User: What surface does this minibinder cover on its target, a DUF3077 domain-containing protein from Pseudomonas?

Target: MSKIVTEEPALFSVDPDTSFESALTHTSSLLHCASVTAQQAGDQLDGTSRALVISVMHLVDMARVMVDQAVDCLQPR

Starting binder: SERAKRFIRRVLERVPLPDDAREAARLILESGNPILIEIARAILRIFLAMAAGGYKLDKNGKPVPAPNPPAYAELLLND

Backbone model:
Amino acid sequence: MSKIVTEEPALFSVDPDTSFESALTHTSSLLHCASVTAQQAGDQLDGTSRALVISVMHLVDMARVMVDQAVDCLQPR
Amino acid sequence: SERAKRFIRRVLERVPLPDDAREAARLILESGNPILIEIARAILRIFLAMAAGGYKLDKNGKPVPAPNPPAYAELLLND
């Protein structure tokens, strides 16, 4: 968990010229590419190796869904 | 590493993950593959950081706004 909504960990600071929203959207694109890559790699495998690669795909996709929802929650509506 | 395994195990015990993600993390942990275990740790850390950044998981694993971070997010501090 992030420590609080109003304070972010010091590991990443958003440049004032770069929106937090834009950074999350870019991260979502990277996670999508990773998910697709894992799926395609898994399609070349079978047995335990396939199961493990597909497991990575599911984890990446879960993270992507979370990032997408955070972007939606940050946008004015 | 053993620290990464401990983190994943604690996440599996305390965090309401979606079923497919929970099973994925469990399979990776049981595989013993150190590279996959570190990847799973990194993804789960990102997931917890996003949860603490203003949303939480509902019972279906969907993120919803959470002005108060969930207690399990403290796992980031102990890793």

Expert: It covers a mostly hydrophobic helical face running from target Leu52 and Val56, past Leu59 and Met62, to Met66 and Ala70. The binder lays its second and third helices along this face, with two strands at the Ala70 end. Every structure and change in binding described here is predicted, not measured.

User: What happens with binder Ala40 to Met, Ala52 to Asp and Pro65 to Val together?

Expert: Computed binding goes down. Beforehand, binder Ala40 only grazes target Leu59, and the other two have no consistent partner. The edited binder cannot be placed reliably, so contacts do not reveal which edit is responsible.

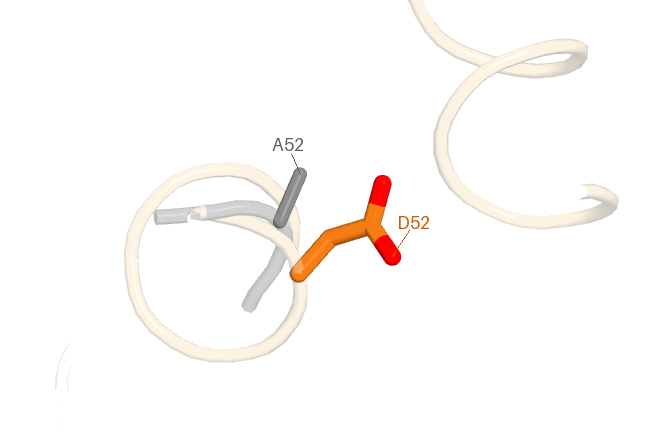
Binder Ala52 to Asp, with the old binder overlaid on the new pose: old side chain gray, new one orange, and target residues, blue elsewhere, too distant to draw. Dashes in these pictures mark polar contacts in a single prediction; some don't hold up in repeat predictions, and the text doesn't count them.

User: And binder Pro63 to Val?

Expert: This design ranks lower than the start. Pro63, in the second strand, rests against target Val65, Met66 and Gln69, while the valine version has no dependable pose. Proline's ring restricts the backbone and may hold this segment in a shape that suits the target.

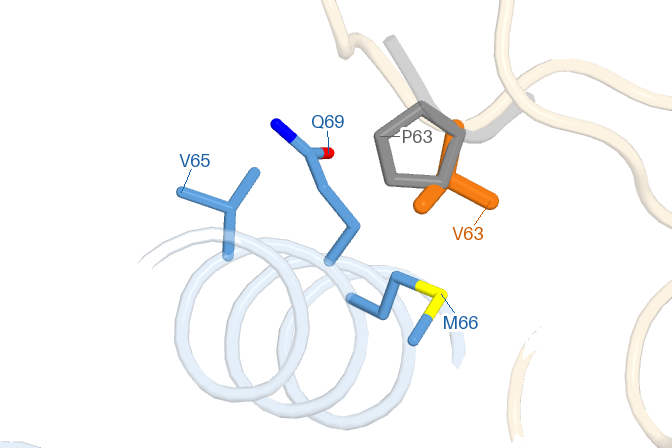
Binder Pro63 to Val, beside target Val65, Met66 and Gln69.

User: What does binder Phe47 to Trp do?

Expert: It is expected to reduce affinity. Phe47, in the third helix, lies against target Met62 and Met66, and methionines are good partners for aromatic rings. Tryptophan's double ring may be too bulky, though its placement is uncertain.

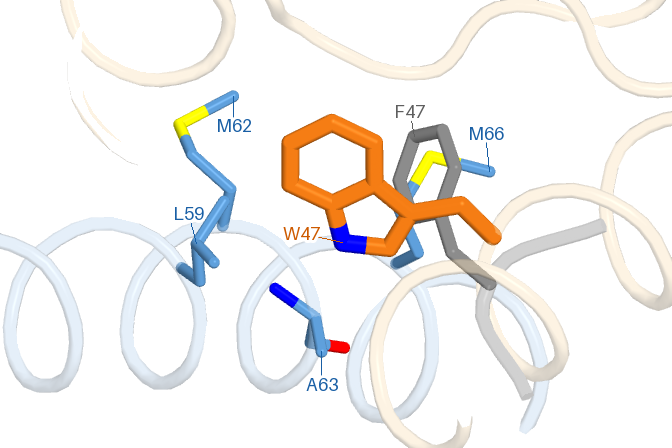
Binder Phe47 to Trp, with target Leu59, Met62, Ala63 and Met66.

User: How about binder Phe47 to Leu, Pro70 to Trp and Ala73 to Trp?

Expert: The design comes out behind the start in the prediction. Of the original residues, only Phe47 consistently meets the target, so losing its ring beside the methionines is a plausible cause. With three edits and no trustworthy new pose, the tryptophans could also be to blame.

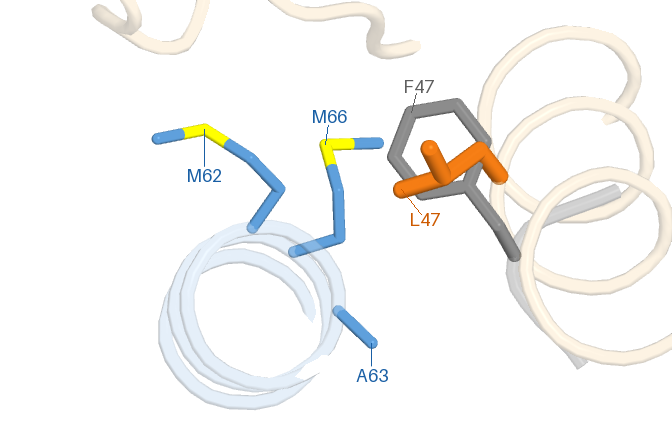
Binder Phe47 to Leu, with target Met62, Ala63 and Met66.

User: What about binder Ile43 to Leu?

Expert: Computed binding goes up, making this the best design so far. Both side chains reach from the third helix to target Leu59 and Val60, and binder Pro63 loses its contact with target Met66, so the contacts alone do not explain the gain. Leucine branches farther from the backbone and generally suits helices better, which may help. Leu43 carries forward.

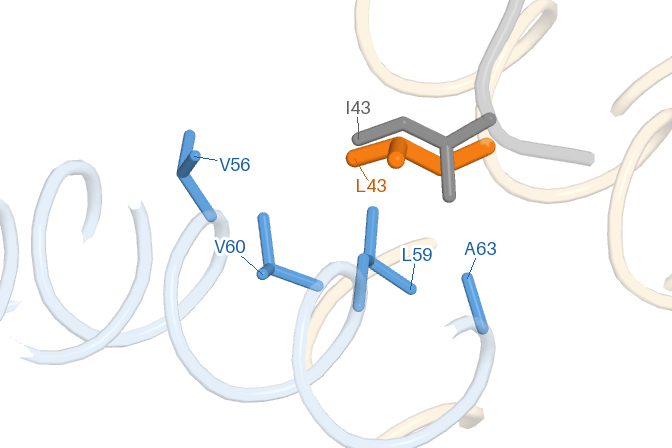
Binder Ile43 to Leu, among target Val56, Leu59, Val60 and Ala63.

User: What if binder Leu17 to Trp, Asp20 to Asn and Leu27 to Val are added?

Expert: That ranks far lower than the best design so far. Before the edits, Asp20 meets target His58, Leu17 brushes target Met62, and Leu27 skims target Leu52 and Ser55. No reliable arrangement emerges afterward, and the three effects cannot be separated.

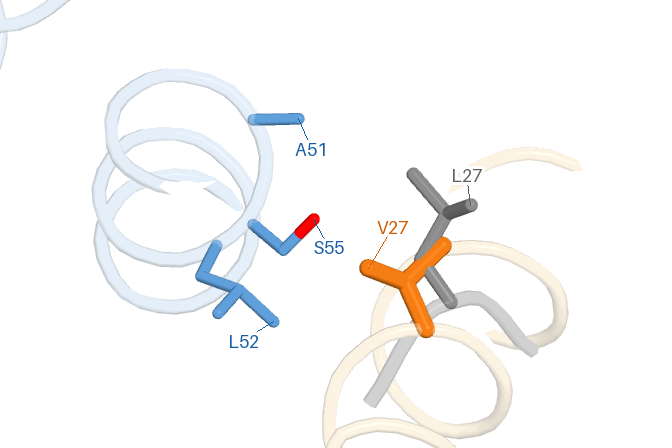
Binder Leu27 to Val, near target Ala51, Leu52 and Ser55.

User: And binder Ala24 to Pro, Leu43 to Phe and Ile46 to Lys?

Expert: Computed binding falls sharply. All three sit in interface helices: Ala24 against target Ser55 and Leu59, Leu43 against target Leu59 and Val60, and Ile46 against target Ala63. Proline could distort its helix, phenylalanine could crowd the interface, and lysine could bury a charge. The new pose is too uncertain to tell.

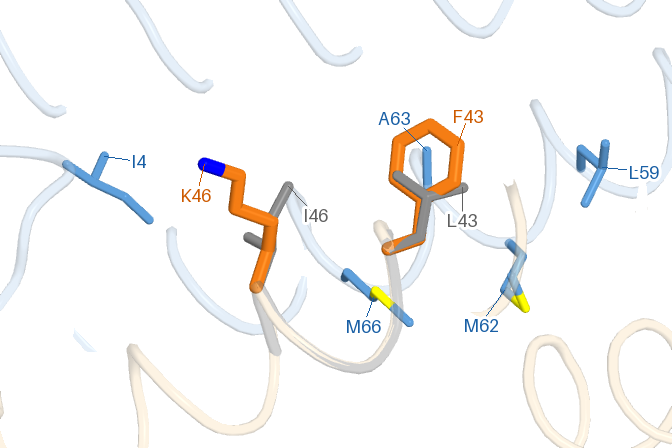
Binder Leu43 to Phe and Ile46 to Lys, with the old binder overlaid on the new pose, near target Ile4, Leu59, Met62, Ala63 and Met66.

User: How does binder Leu17 to Lys fare alone?

Expert: It is expected to reduce affinity greatly. This loop leucine has only a glancing contact with target Met62, which hardly explains so large a loss, and the lysine design has no clear placement. Leucine may help the binder's own hydrophobic packing, where a charge would be costly.

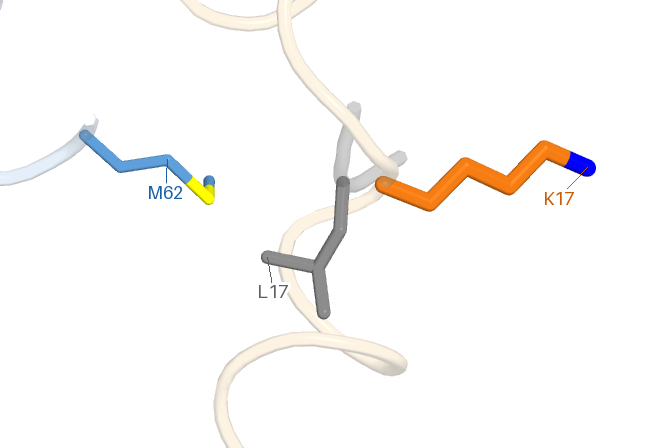
Binder Leu17 to Lys, near target Met62.

User: What about binder Tyr55 to Phe?

Expert: It comes out ahead in the prediction, so Phe55 joins Leu43 in the best design so far. Either ring reaches from the first strand to target Ala70, and binder Leu17 now settles against target Met62. Removing the hydroxyl may suit the nonpolar alanine.

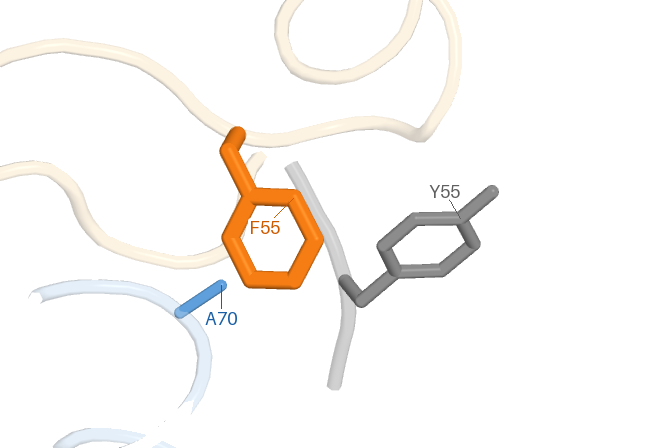
Binder Tyr55 to Phe, beside target Ala70, with the old binder overlaid on the new pose.

User: What comes of binder Asp20 to Lys, Leu36 to Phe and Phe47 to Tyr?

Expert: Computed binding goes up by a large margin, and all three edits carry forward. In the third helix, Leu36 meets only target Leu52, whereas Phe36 spans Leu52, Val53 and Val56. Lys20 keeps the contact with target His58, and Tyr47 those with target Met62 and Met66. Elsewhere, binder Ile39 gains target Val56 and binder Leu57 gains target Val65, while binder Leu17 loses target Met62. Broader hydrophobic coverage is a plausible reason, but no single edit can take the credit.

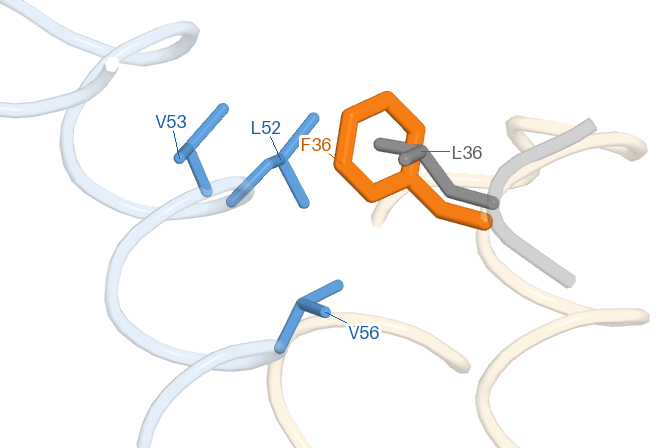
Binder Leu36 to Phe, with target Leu52, Val53 and Val56.

User: And binder Leu57 to Phe?

Expert: This ranks far below the best design so far. Leu57, in the first strand, nestles against target Met62, Val65 and Met66, but phenylalanine keeps no consistent target contact. The larger, flat ring probably cannot fit where leucine does.

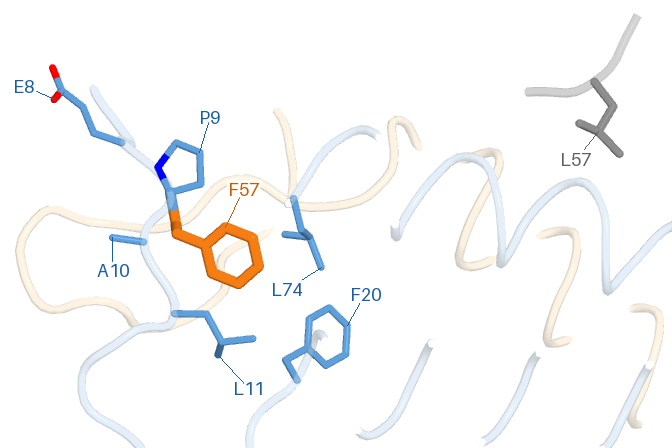
Binder Leu57 to Phe, with the old binder overlaid on the new pose, near target Glu8, Pro9, Ala10, Leu11, Phe20 and Leu74.

User: How about binder Ile35 to Glu, Leu43 to Ile and Leu75 to Ile?

Expert: The prediction puts this design behind. Binder positions 35 and 75 have no lasting target contact before or after, while Ile43 keeps target Leu59 but loses Val60. That agrees with the earlier preference for leucine, although the other edits may contribute.

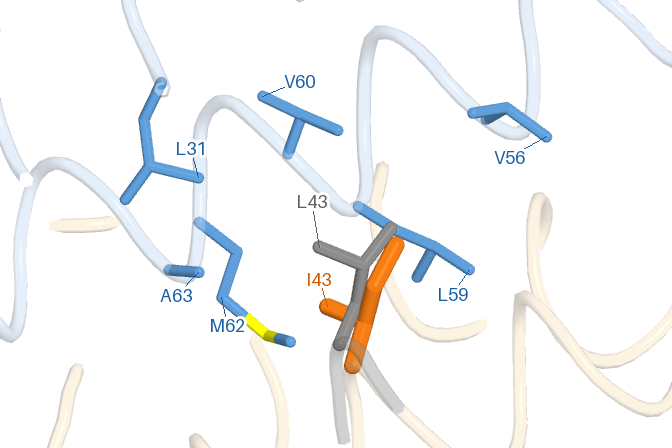
Binder Leu43 to Ile, among target residues including Val56, Leu59, Val60 and Ala63.

User: What does binder Lys56 to Val do?

Expert: Computed binding is essentially unchanged, and Lys56 stays. Either side chain at this strand position only brushes target Met66, which may be why the edit matters little. Binder Pro63 loses its contact with target Val65 at no evident cost.

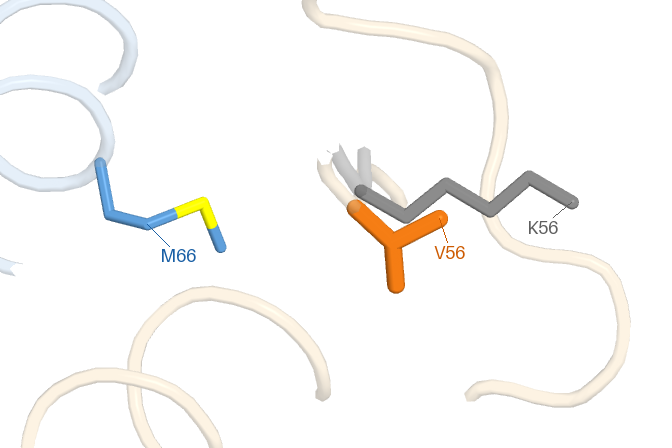
Binder Lys56 to Val, near target Met66.

User: And binder Met50 to Tyr?

Expert: A large reduction in affinity is expected. From the third helix, Met50 reaches target Leu24, Met66 and Val67. Tyrosine keeps the latter two but trades Leu24 for Ala70. Flexible methionine may follow a contour toward target Leu24 that a rigid ring cannot.

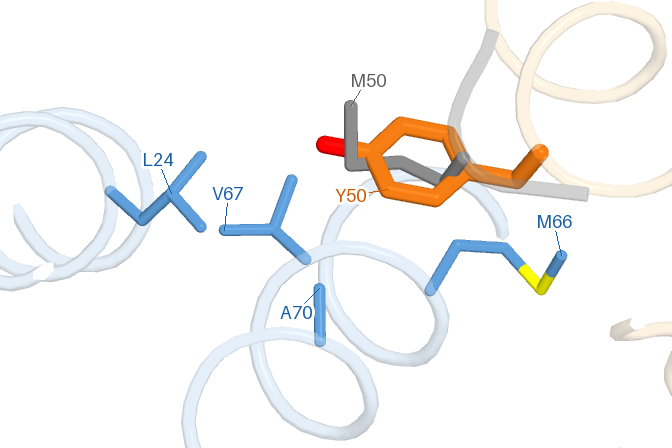
Binder Met50 to Tyr, with target Leu24, Met66, Val67 and Ala70.

User: What happens with binder Leu43 to Trp?

Expert: Computed binding goes down steeply. Tryptophan still meets target Leu59 and adds a hydrogen bond to its backbone, but exchanges Val60 for Met62 and Met66. Meanwhile, binder Ile28 loses target Ser55 and Val56, and binder Phe36 loses target Val53. The bulky ring seems to displace neighboring packing, at a cost the hydrogen bond does not repay.

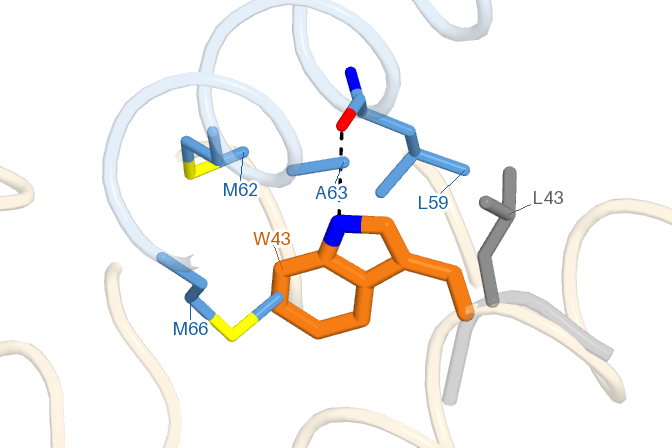
Binder Leu43 to Trp, with the old binder overlaid on the new pose, beside target Leu59, Met62, Ala63 and Met66.

User: How does binder Tyr47 to Ile fare?

Expert: It ranks lower. Isoleucine retains target Met62 and Met66 and adds Ala63, so having more neighbors is not enough. A single aromatic ring may fit the methionines best, consistent with the tryptophan and leucine designs. Binder Leu57 also loses target Val65.

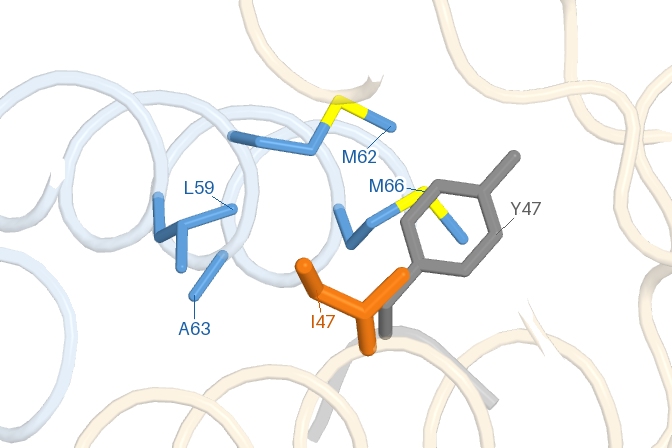
Binder Tyr47 to Ile, with target Leu59, Met62, Ala63 and Met66.

User: What about binder Ala51 to Ser?

Expert: It comes out about level in the prediction, so Ala51 stays. Both small side chains just skim target Met66 from the third helix, suggesting room for a hydroxyl but no benefit from it.

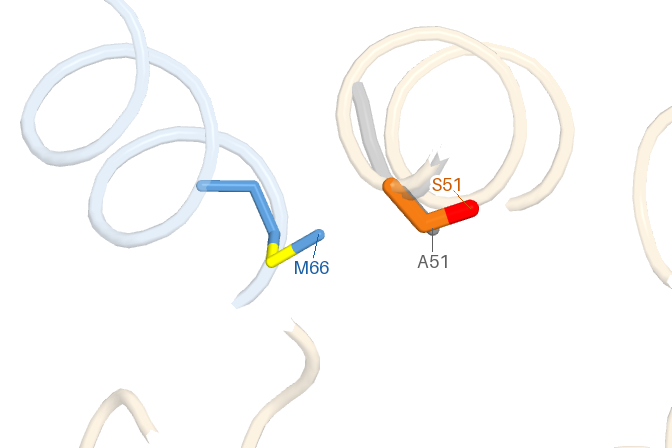
Binder Ala51 to Ser, near target Met66.

User: Which design ranks highest overall?

Expert: The one combining binder Asp20 to Lys, Leu36 to Phe, Ile43 to Leu, Phe47 to Tyr and Tyr55 to Phe. It ranks far above the start, and its interface is predicted with confidence.

Final binder: SERAKRFIRRVLERVPLPDKAREAARLILESGNPIFIEIARALLRIYLAMAAGGFKLDKNGKPVPAPNPPAYAELLLND

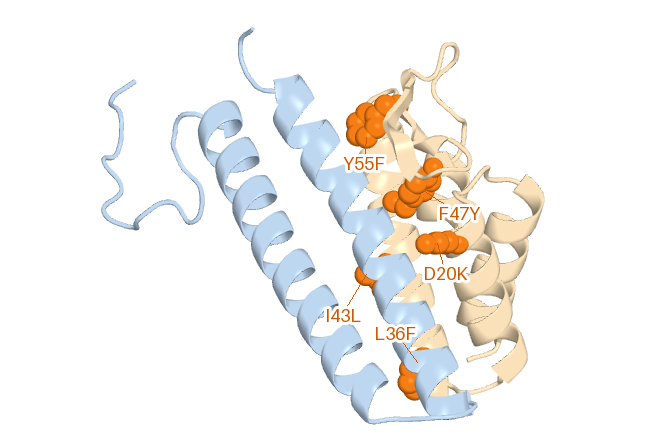
The whole final complex, with the target pale blue, the binder pale orange and side chains that differ from the start as orange spheres.

User: What does this target want from a binder?

Expert: The predictions favor closely fitted hydrophobic side chains along the helical face. At the center, they prefer binder Leu43 against target Leu59 and Val60, and a single aromatic ring at binder position 47 against target Met62 and Met66. Around target Val65 to Ala70, they favor the binder's flexible Met50, nonpolar Phe55, branched Leu57 and rigid Pro63. At the other end, binder Phe36 covers target Leu52, Val53 and Val56, though it is favored only as part of a set with Lys20 and Tyr47.

The predictions disfavor tryptophan at binder positions 43 and 47, tyrosine at 50 and phenylalanine at 57, so extra bulk is no general recipe for this surface. They also disfavor lysine at binder position 17, even though the leucine there makes little contact with the target.